# Fitting an antibody to a DUF2442 protein

This site poses a mixed chemical problem. Acidic loops lie among aromatic rings and a short helical stretch bearing lysine and arginine, so a binder must accommodate both signs of charge while covering nonpolar surface. The target is a DUF2442 domain-containing protein from Bacillota, and the binder is an antibody Fv. All structures and binding effects here are computed, with none measured in a laboratory.

Target sequence: MLRPTAVKVEAVCAYQILVEFDNGEKKYFDVEPYIQGEWYGKLRILEYFKKVTTDGFTVVWPDGQDICPDELYDLGKLVS

Starting design: VH: EVQLVESGGGLIQPGGSLRLSCVVSGFTSSRSGMSWIRQAPGKGLEWVSVIGYRGNTDYADSVKGRFTISRDSSQNTLYLQMNSLRAEDTAVYYCARGDYEGTAWGQGTLVTVSS VL: DIQMTQSPSPLSASVGDRVTITCQASQDINDLVNWYQQKPGKAPKLLIHDASSLQAGVPSRFSGSGSGTDFTFTISSLQPEDIATYYCQQFLETPKTFGGGTKVEIK

Here is the predicted structure of the unmutated complex.
């Protein structure tokens, strides 16, 4: 209830996404620090990275990689 | 540093069930997924399952429909519910973080499925 | 599923030898390969990630190379403490399959 949830997302350039939250805020989020390890490392493939969607709470990629909703909101940069 | 301790292994008959636990302690990155990997005695490593931060899961075909990975609400304990166990499920089961920054594996817990 | 074919297995070498282990993927996996070391009775330890990147704290005698389908792991000068089984793992697709392992022994 207290945390805004992701309602729209798109990839905007190599490893950055634009996320729209249910409170009307839009934030750029840098995914690059997450692109490591066996689960998230596939995101380095740009054609795969571009397939990001929202599940109504956070952002998710087709194989199920997601971003912690708190980090998505708190570390995102507001679009002025 | 991250520490992982598996438990819940033991001897079980075919068709039986066990639940494995992995208690995670120490500093952890929220960017990590958690995995189960197994190793049959004298054999190689086999990836079993993964769970993401929000609970998105995936499984190896050999266990799909029989095994369920889950996490408690604190995110500090990882579980593997194993149903309809078969002899080929006999292995040491490791829990692990799924990234290379904190490549922490537990020491494993042995599951033996035998009549 | 993506198969990872690892060779040789087993491998015997002398202290100081250059040791080379290869993995071949059944399809192009870019550079999405990890290399693990497992000593008897212990959990695996990550040595090389993303085909060629050395994990922090891992001695520089370990290295990796390759992309696409053919990957190589090298120990430049084998030490007694390097007795272990080595595994490659692909992480392009689930299941995140491992190679069959290469047991390295000292003569």
């Amino acid at each position: 209830m207290l945390r805004p949830t992701a309602v729209k997302v798109e990839a905007v350039c190599a490893y950055q996404i634009l996320v729209e939250f249910d409170n009307g805020e839009k934030k750029y989020f840098d995914v690059e620090p997450y692109i490591q390890g066996e689960w998230y490392g596939k995101l380095r493939i740009l054609e795969y990275f571009k397939k990001v969607t929202t599940d109504g709470f956070t952002v998710v990629w087709p194989d199920g990689q997601d971003i912690c909703p708190d980090e998505l909101y708190d570390l995102g940069k507001l679009v002025s | 540093e991250v520490q992982l301790v598996e438990s819940g292994g033991g001897l079980i008959q075919p068709g039986g069930s066990l639940r494995l636990s992995c208690v995670v302690s120490g500093f952890t990155s929220s960017r990590s997924g958690m995995s189960w990997i197994r190793q049959a005695p004298g054999k190689g490593l086999e990836w079993v399952s993964v769970i993401g931060y929000r609970g998105n899961t995936d499984y190896a075909d050999s266990v799909k429909g029989r095994f369920t990975i889950s996490r408690d609400s604190s995110q500090n304990t990882l579980y593997l519910q194993m149903n309809s166990l078969r002899a080929e499920d006999t292995a040491v089961y490791y829990c692990a973080r799924g990234d290379y920054e904190g490549t922490a594996w537990g020491q494993g817990t042995l599951v033996t499925v035998s009549s | 599923d993506i198969q990872m074919t690892q060779s040789p297995s087993p491998l015997s070498a002398s202290v100081g030898d250059r040791v080379t282990i290869t993995c071949q993927a059944s399809q192009d996996i870019n550079d999405l390969v990890n290399w693990y070391q497992q000593k008897p009775g212990k959990a695996p330890k990550l040595l090389i990630h993303d085909a060629s990147s050395l994990q922090a704290g891992v001695p520089s005698r370990f290295s990796g190379s390759g992309s696409g389908t053919d990957f190589t792991f090298t120990i430049s000068s084998l030490q007694p403490e390097d007795i272990a089984t080595y595994y490659c793992q692909q992480f392009l697709e689930t299941p995140k399959t491992f190679g069959g392992g290469t047991k390295v022994e000292i003569k």

Numbering runs sequentially along each chain, not by an antibody scheme. Antibody residues are marked heavy or light, and all others belong to the target. Each variant is built on, and compared with, the best design so far.

## The heavy and light contact loops

The heavy R31N + heavy Y53M variant is expected to bind more weakly than the starting design. Heavy Arg31, in CDR-H1, rests against Tyr34, while heavy Tyr53, in CDR-H2, grazes Asp66 and Cys68. The variant has no reliable modelled pose, so its new contacts are unknown. Asparagine may be too short to replace arginine, though either mutation could be responsible.

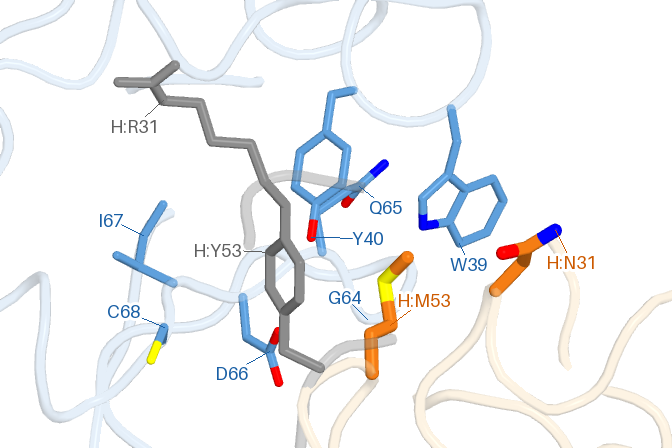
Heavy R31N + heavy Y53M near Trp39, Asp66 and Cys68, with old side chains gray, new ones orange and target residues blue. Each close-up shows one of several predicted models, with close polar atoms joined by dashes; only those that persist from model to model count as bonds in the text.

With heavy N56V + heavy E101L + light K96L, the prediction is that binding gets worse. Heavy Asn56 hydrogen-bonds to the Gly64 backbone, which a valine side chain cannot do. Heavy Glu101 and light Lys96 only brush Gln36 and Glu38, respectively. No convincing complex emerges, perhaps because three polar groups disappear from a polar surface.

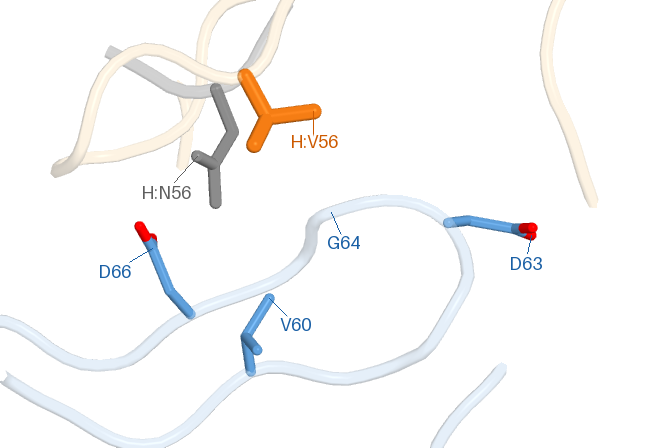
Heavy N56V beside Val60, Asp63, Gly64 and Asp66.

Next comes light L32V + light E93M, which diminishes predicted binding. Light Leu32, in CDR-L1, lies against Lys42, and light Glu93 just reaches the same residue. The variant's placement is uncertain, but a shorter side chain and a lost negative charge could both loosen the hold on that lysine.

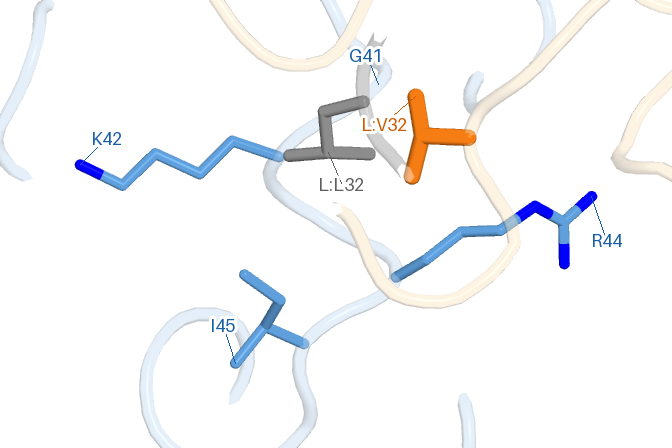
Light L32V beside Gly41, Lys42, Arg44 and Ile45.

I'd call heavy R54H + heavy D99R a predicted loss for binding. Heavy Arg54 forms a salt bridge with Asp55, contacts Phe57, Thr58 and Asp66, and hydrogen-bonds to Asp66 through its backbone. Heavy Asp99, in CDR-H3, skims Gln36 and Gly37. Histidine lacks arginine's reach, and the new arginine may crowd its neighbors, but no dependable pose is available to settle the cause.

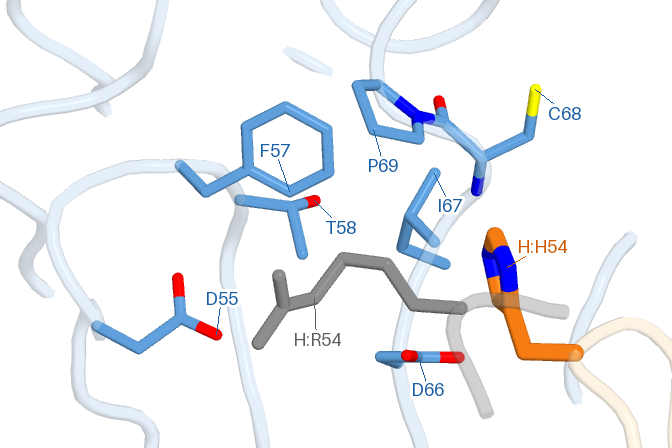
Heavy R54H near Asp55, Phe57, Thr58 and Asp66.

The heavy S30Y + heavy Y53V + light F91R variant should, by prediction, bind more weakly. Heavy Ser30 hydrogen-bonds to Glu71, heavy Tyr53 makes only glancing contacts, and light Phe91, in CDR-L3, covers Gly37, Glu38 and Gly41. The complex cannot be modelled with confidence. Glycines leave backbone exposed, a surface that plausibly suits a nonpolar side chain better than a charged one.

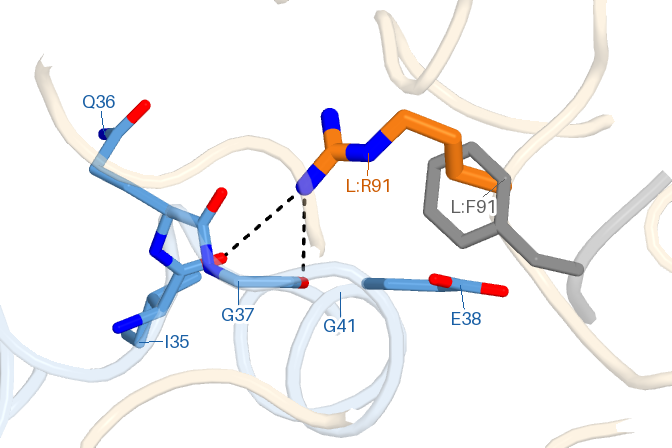
Light F91R beside Gly37, Glu38 and Gly41.

For heavy R54P + light D31N, computed binding comes out about the same. Heavy Pro54 keeps none of the arginine's contacts steadily, and light Asn31 merely brushes Arg44, where the aspartate forms a salt bridge. The contacts do not explain this tolerance, but neither salt bridge appears essential here. The starting design stays in place.

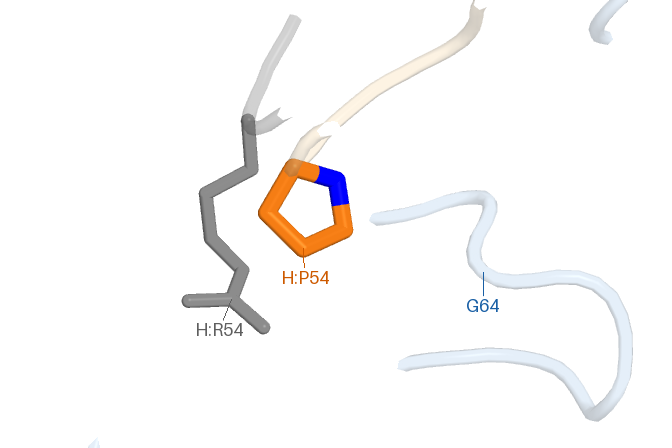
Heavy R54P near Gly64, with the old binder laid onto the new pose.

Now consider heavy R31S + light N34Y, which lowers predicted binding. Serine is probably too short to reach Tyr34 as heavy Arg31 does, while tyrosine adds bulk where light Asn34 just meets Glu38. With no trustworthy pose, lost contact and crowding both remain possible.

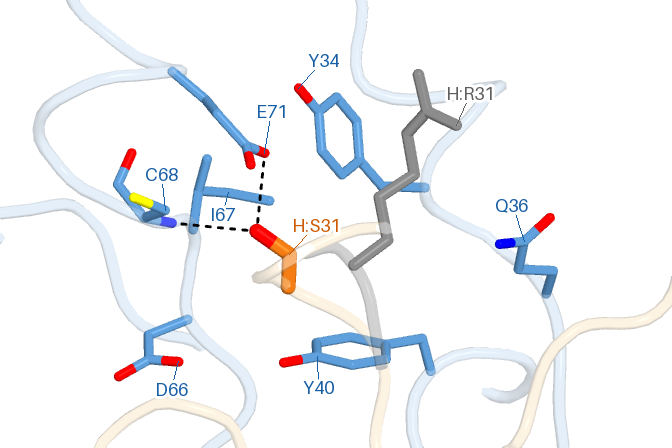
Heavy R31S near Tyr34, Tyr40 and Asp66.

I'd rate light D31M + light F91P neutral for predicted binding. Light Met31 leans on Arg44 in place of the salt bridge, and light Pro91 still covers Glu38 and Gly41 but not Gly37. Meanwhile, heavy Trp47 gains a hydrogen bond to Glu38, light Asn34 gains one to the Gly37 backbone, and light Leu32 reaches Arg44. These gains may offset the losses, and neither mutation is kept.

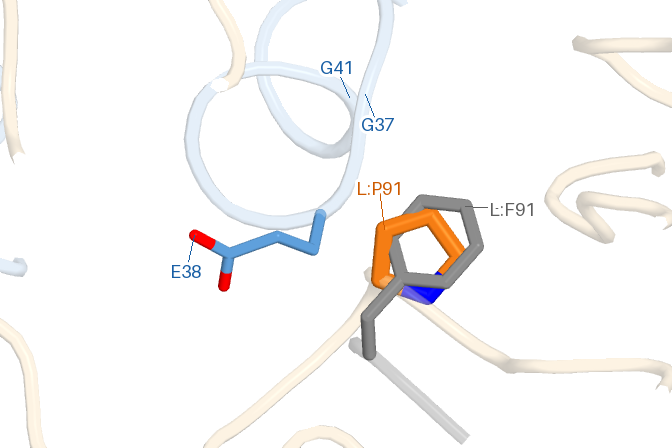
Light F91P beside Gly37, Glu38 and Gly41.

## CDR-H2 and the light chain at the basic helix

The heavy Y53F + light L32E variant is expected to bind less well. Heavy Tyr53 loses only its hydroxyl near Asp66 and Cys68, while light Leu32 becomes an acid beside Lys42. That charge pairing looks attractive, yet no credible pose results. Light position 32 may need nonpolar contact with the lysine's carbon chain more than attraction to its tip.

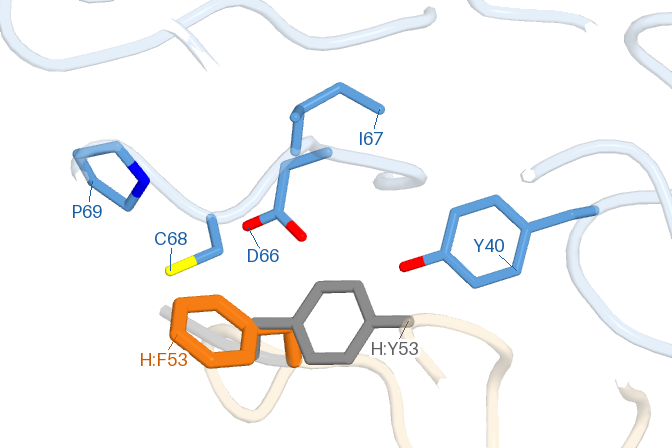
Heavy Y53F near Tyr40, Asp66 and Cys68.

With heavy R54T + light N30Y, the prediction is tighter binding. Heavy Thr54 gives up the Asp55 salt bridge but sits against Asp66 and hydrogen-bonds to it. Light Tyr30 lays its ring on Ile45, which the asparagine hardly reaches, although light Phe91 loses contact with Gly37. A compact hydrogen-bond donor and added nonpolar cover could each help. Both mutations carry forward in the new best design so far.

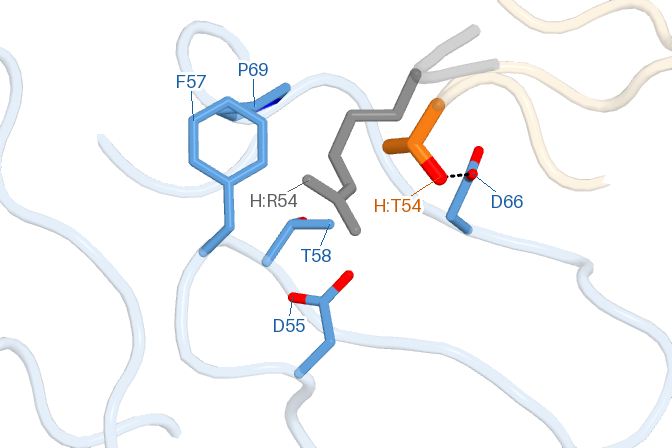
Heavy R54T near Asp55, Phe57, Thr58 and Asp66.

Next is heavy G52Q + light Y30S + light L32F, which sharply reduces predicted binding. Heavy Gly52 lies just within reach of Trp39, light Tyr30 covers Ile45, and light Leu32 contacts both Lys42 and Ile45. The variant finds no reliable pose. Serine probably uncovers Ile45, while glutamine and phenylalanine may be too bulky for their places.

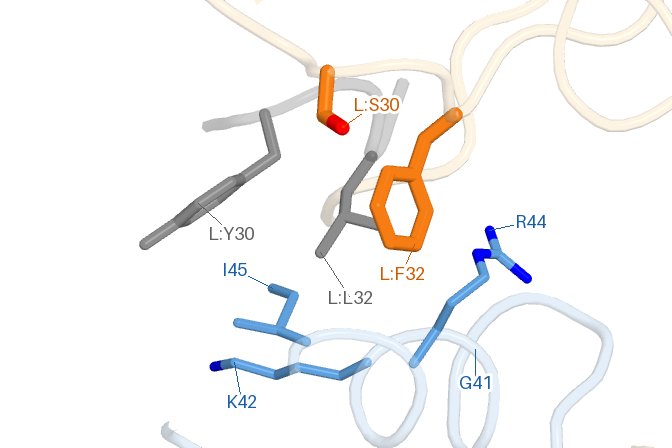
Light Y30S + light L32F beside Lys42, Arg44 and Ile45.

## Around Glu38 and Trp39

I'd call heavy G33L + heavy G98Q a large predicted loss. Heavy Gly33 grazes Trp39, and heavy Gly98 makes a backbone-to-backbone hydrogen bond with Glu38. Such a close approach may leave no room for large side chains, though the mutated complex is too uncertain to show a clash.

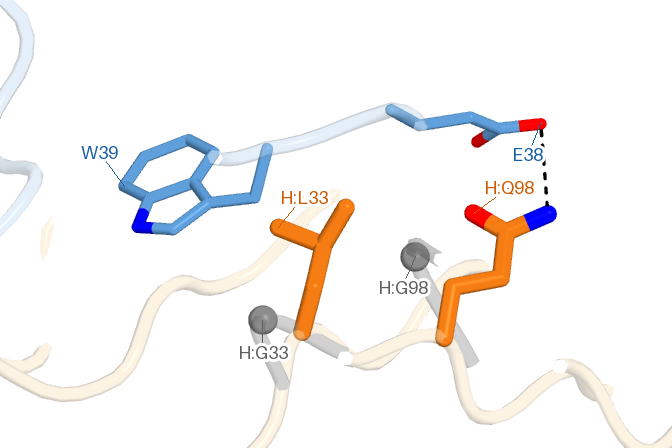
Heavy G33L + heavy G98Q beside Glu38 and Trp39.

The heavy Y53N + light D50Q variant is expected to bind far more weakly. Heavy Tyr53 now rests on Cys68, and light Asp50, in CDR-L2, forms a salt bridge with Arg44. One mutation removes the ring and the other the charge. No convincing pose remains, and the two effects cannot be separated.

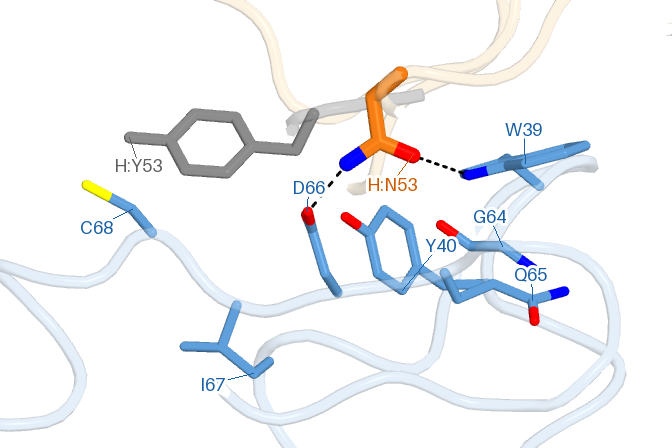
Heavy Y53N near Trp39, Asp66 and Cys68.

For heavy T103M + light T94Y, computed binding is much stronger. Neither threonine touches the target steadily, whereas heavy Met103 reaches Glu38 and light Tyr94 reaches Asp63. The longer side chains seem to fill unused space, since even acidic residues offer carbon surface to lie against.

The pose also shifts. Heavy Arg31 leaves Tyr34 for a salt bridge with Asp66 and contact with Cys68, and heavy Ser32 settles against Trp39. Heavy Thr54 and heavy Asn56 lose their hydrogen bonds to Asp66 and Gly64, respectively. The benefit may come partly from this rearrangement, and both mutations join the best design so far.

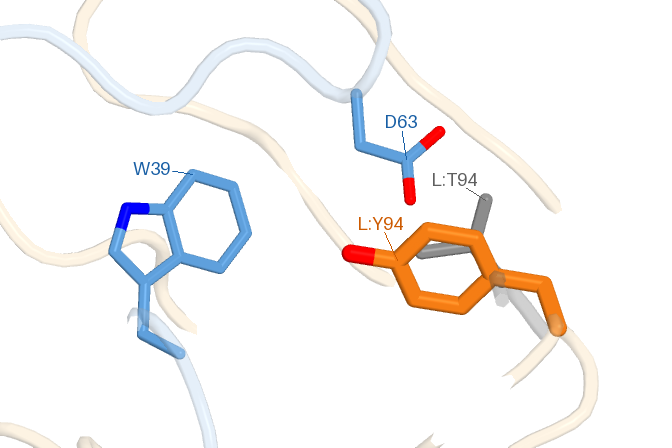
Light T94Y beside Trp39 and Asp63.

## The light chain across both charged patches

Now take light D31W + light F91H + light Y94L, which greatly diminishes predicted binding. Light Asp31 pairs with Arg44, light Phe91 covers Gly37 and Glu38, and light Tyr94 contacts Asp63. The variant cannot be placed reliably. Earlier variants tolerate changes at light positions 31 and 91, so tryptophan's bulk, histidine's polarity or the lost tyrosine ring may be the trouble.

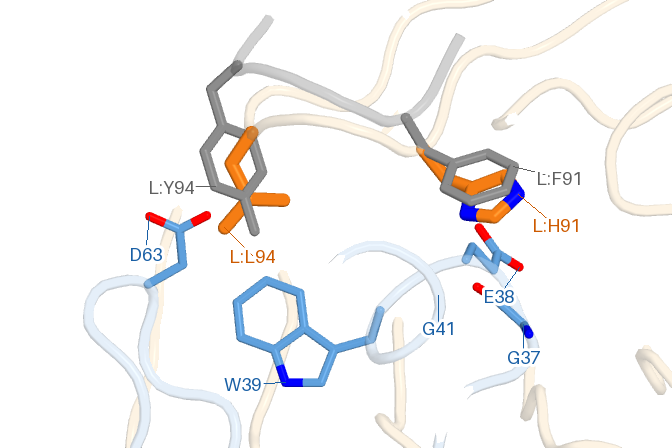
Light F91H + light Y94L near Gly37, Glu38, Trp39 and Asp63.

I'd count heavy Y53H + light Y30N + light K96Y as a heavy loss in predicted binding. Heavy Tyr53 only skims Asp66 here, but light Tyr30 covers Ile45, and light Lys96 now grips Glu38 through a salt bridge and a hydrogen bond to its backbone. No dependable pose emerges, plausibly because both light-chain holds are weakened together.

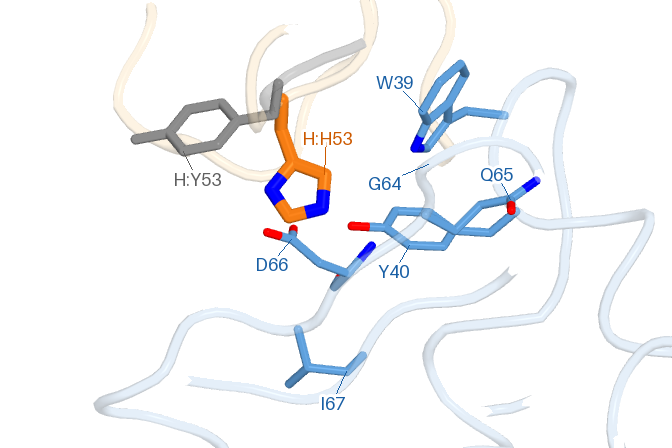
Heavy Y53H near Trp39, Tyr40 and Asp66, with the variant laid onto the earlier design's pose.

The light D31R + light L92I variant is expected to show far weaker binding. Light Arg31 makes no steady contact where the aspartate pairs with Arg44. Light Ile92 touches Lys42 and Ile45 but lacks the leucine's backbone hydrogen bond to Lys42. As the pose moves, heavy Arg31 loses Asp66 and Cys68, and heavy Ser32 leaves Trp39. Heavy Val50 gains contact with Trp39, and heavy Tyr53 and heavy Thr54 hydrogen-bond to Glu71 and Asp66, apparently without compensating. Repulsion from Arg44 is a plausible cause, since the neutral asparagine and methionine are tolerated in earlier variants.

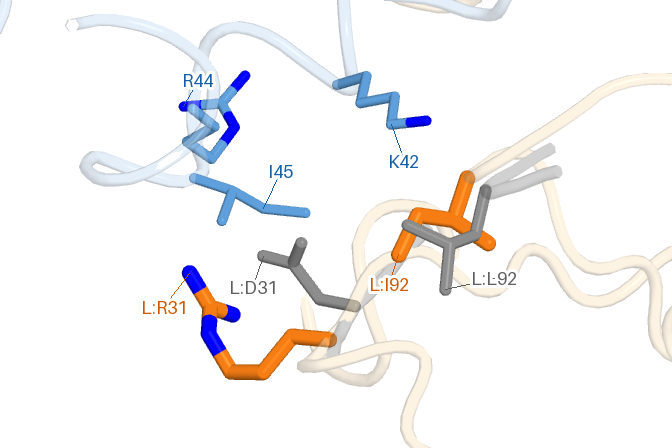
Light D31R + light L92I beside Lys42, Arg44 and Ile45.

## The heavy chain at Trp39 and Asp63

With heavy S32G + heavy G52A + heavy N56K, the prediction is better binding. Heavy Gly32 retains little of the serine's contact with Trp39, but heavy Ala52 fits against Trp39 and Gly64, and the heavy Arg31 backbone gains a hydrogen bond to Trp39. Heavy Lys56 lies against Asp63, replacing the asparagine's hydrogen bond to that residue's backbone, without a modelled salt bridge. A methyl group may fill a space too small for the glutamine tried earlier, though no mutation can be credited alone. All three are kept.

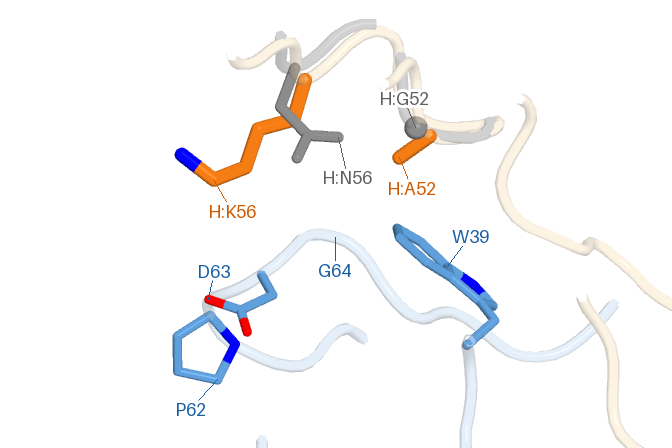
Heavy G52A + heavy N56K near Trp39, Pro62, Asp63 and Gly64.

## What the site asks of a binder

This last variant is the overall best, with a confidently modelled interface and predicted binding far stronger than at the start. It carries heavy S32G + G52A + R54T + N56K + T103M and light N30Y + T94Y.

Final design: VH: EVQLVESGGGLIQPGGSLRLSCVVSGFTSSRGGMSWIRQAPGKGLEWVSVIAYTGKTDYADSVKGRFTISRDSSQNTLYLQMNSLRAEDTAVYYCARGDYEGMAWGQGTLVTVSS VL: DIQMTQSPSPLSASVGDRVTITCQASQDIYDLVNWYQQKPGKAPKLLIHDASSLQAGVPSRFSGSGSGTDFTFTISSLQPEDIATYYCQQFLEYPKTFGGGTKVEIK

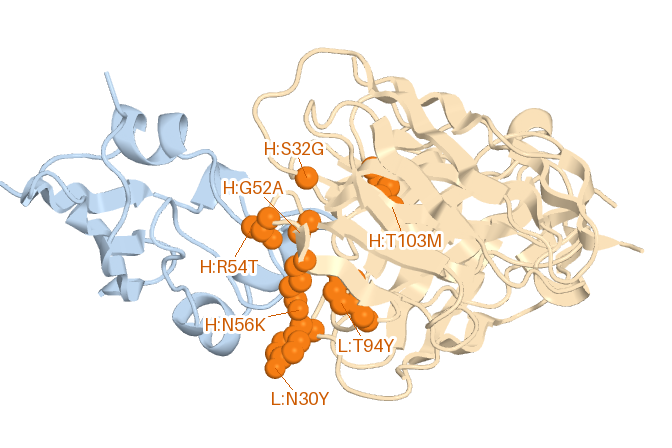
The whole final complex, with the target pale blue, the binder pale orange and side chains that differ from the start shown as orange spheres.

The predictions favor matched charges at a few positions: heavy Arg31 with Asp66, light Lys96 with Glu38, and light Asp31 and light Asp50 with Arg44. Around these they favor side chains that cover surface. Light Tyr30 and light Leu32 lie over Ile45, light Phe91 and heavy Met103 against Glu38, light Tyr94 and heavy Lys56 against Asp63, and heavy Tyr100 against Tyr34 and Tyr40. A compact heavy Thr54 suits Asp66, and the light Leu92 backbone holds Lys42.

Near Glu38 and Trp39, the predictions favor small residues, with glycine at heavy positions 33 and 98 and alanine at heavy position 52. They argue against large side chains there, a positive charge facing Arg44, and uncovering Ile45. Every variant replacing heavy Tyr53 or light Leu32 is also predicted to bind worse. Because mutations always come in groups, these preferences are inferences, firmer for the combinations than for any single residue.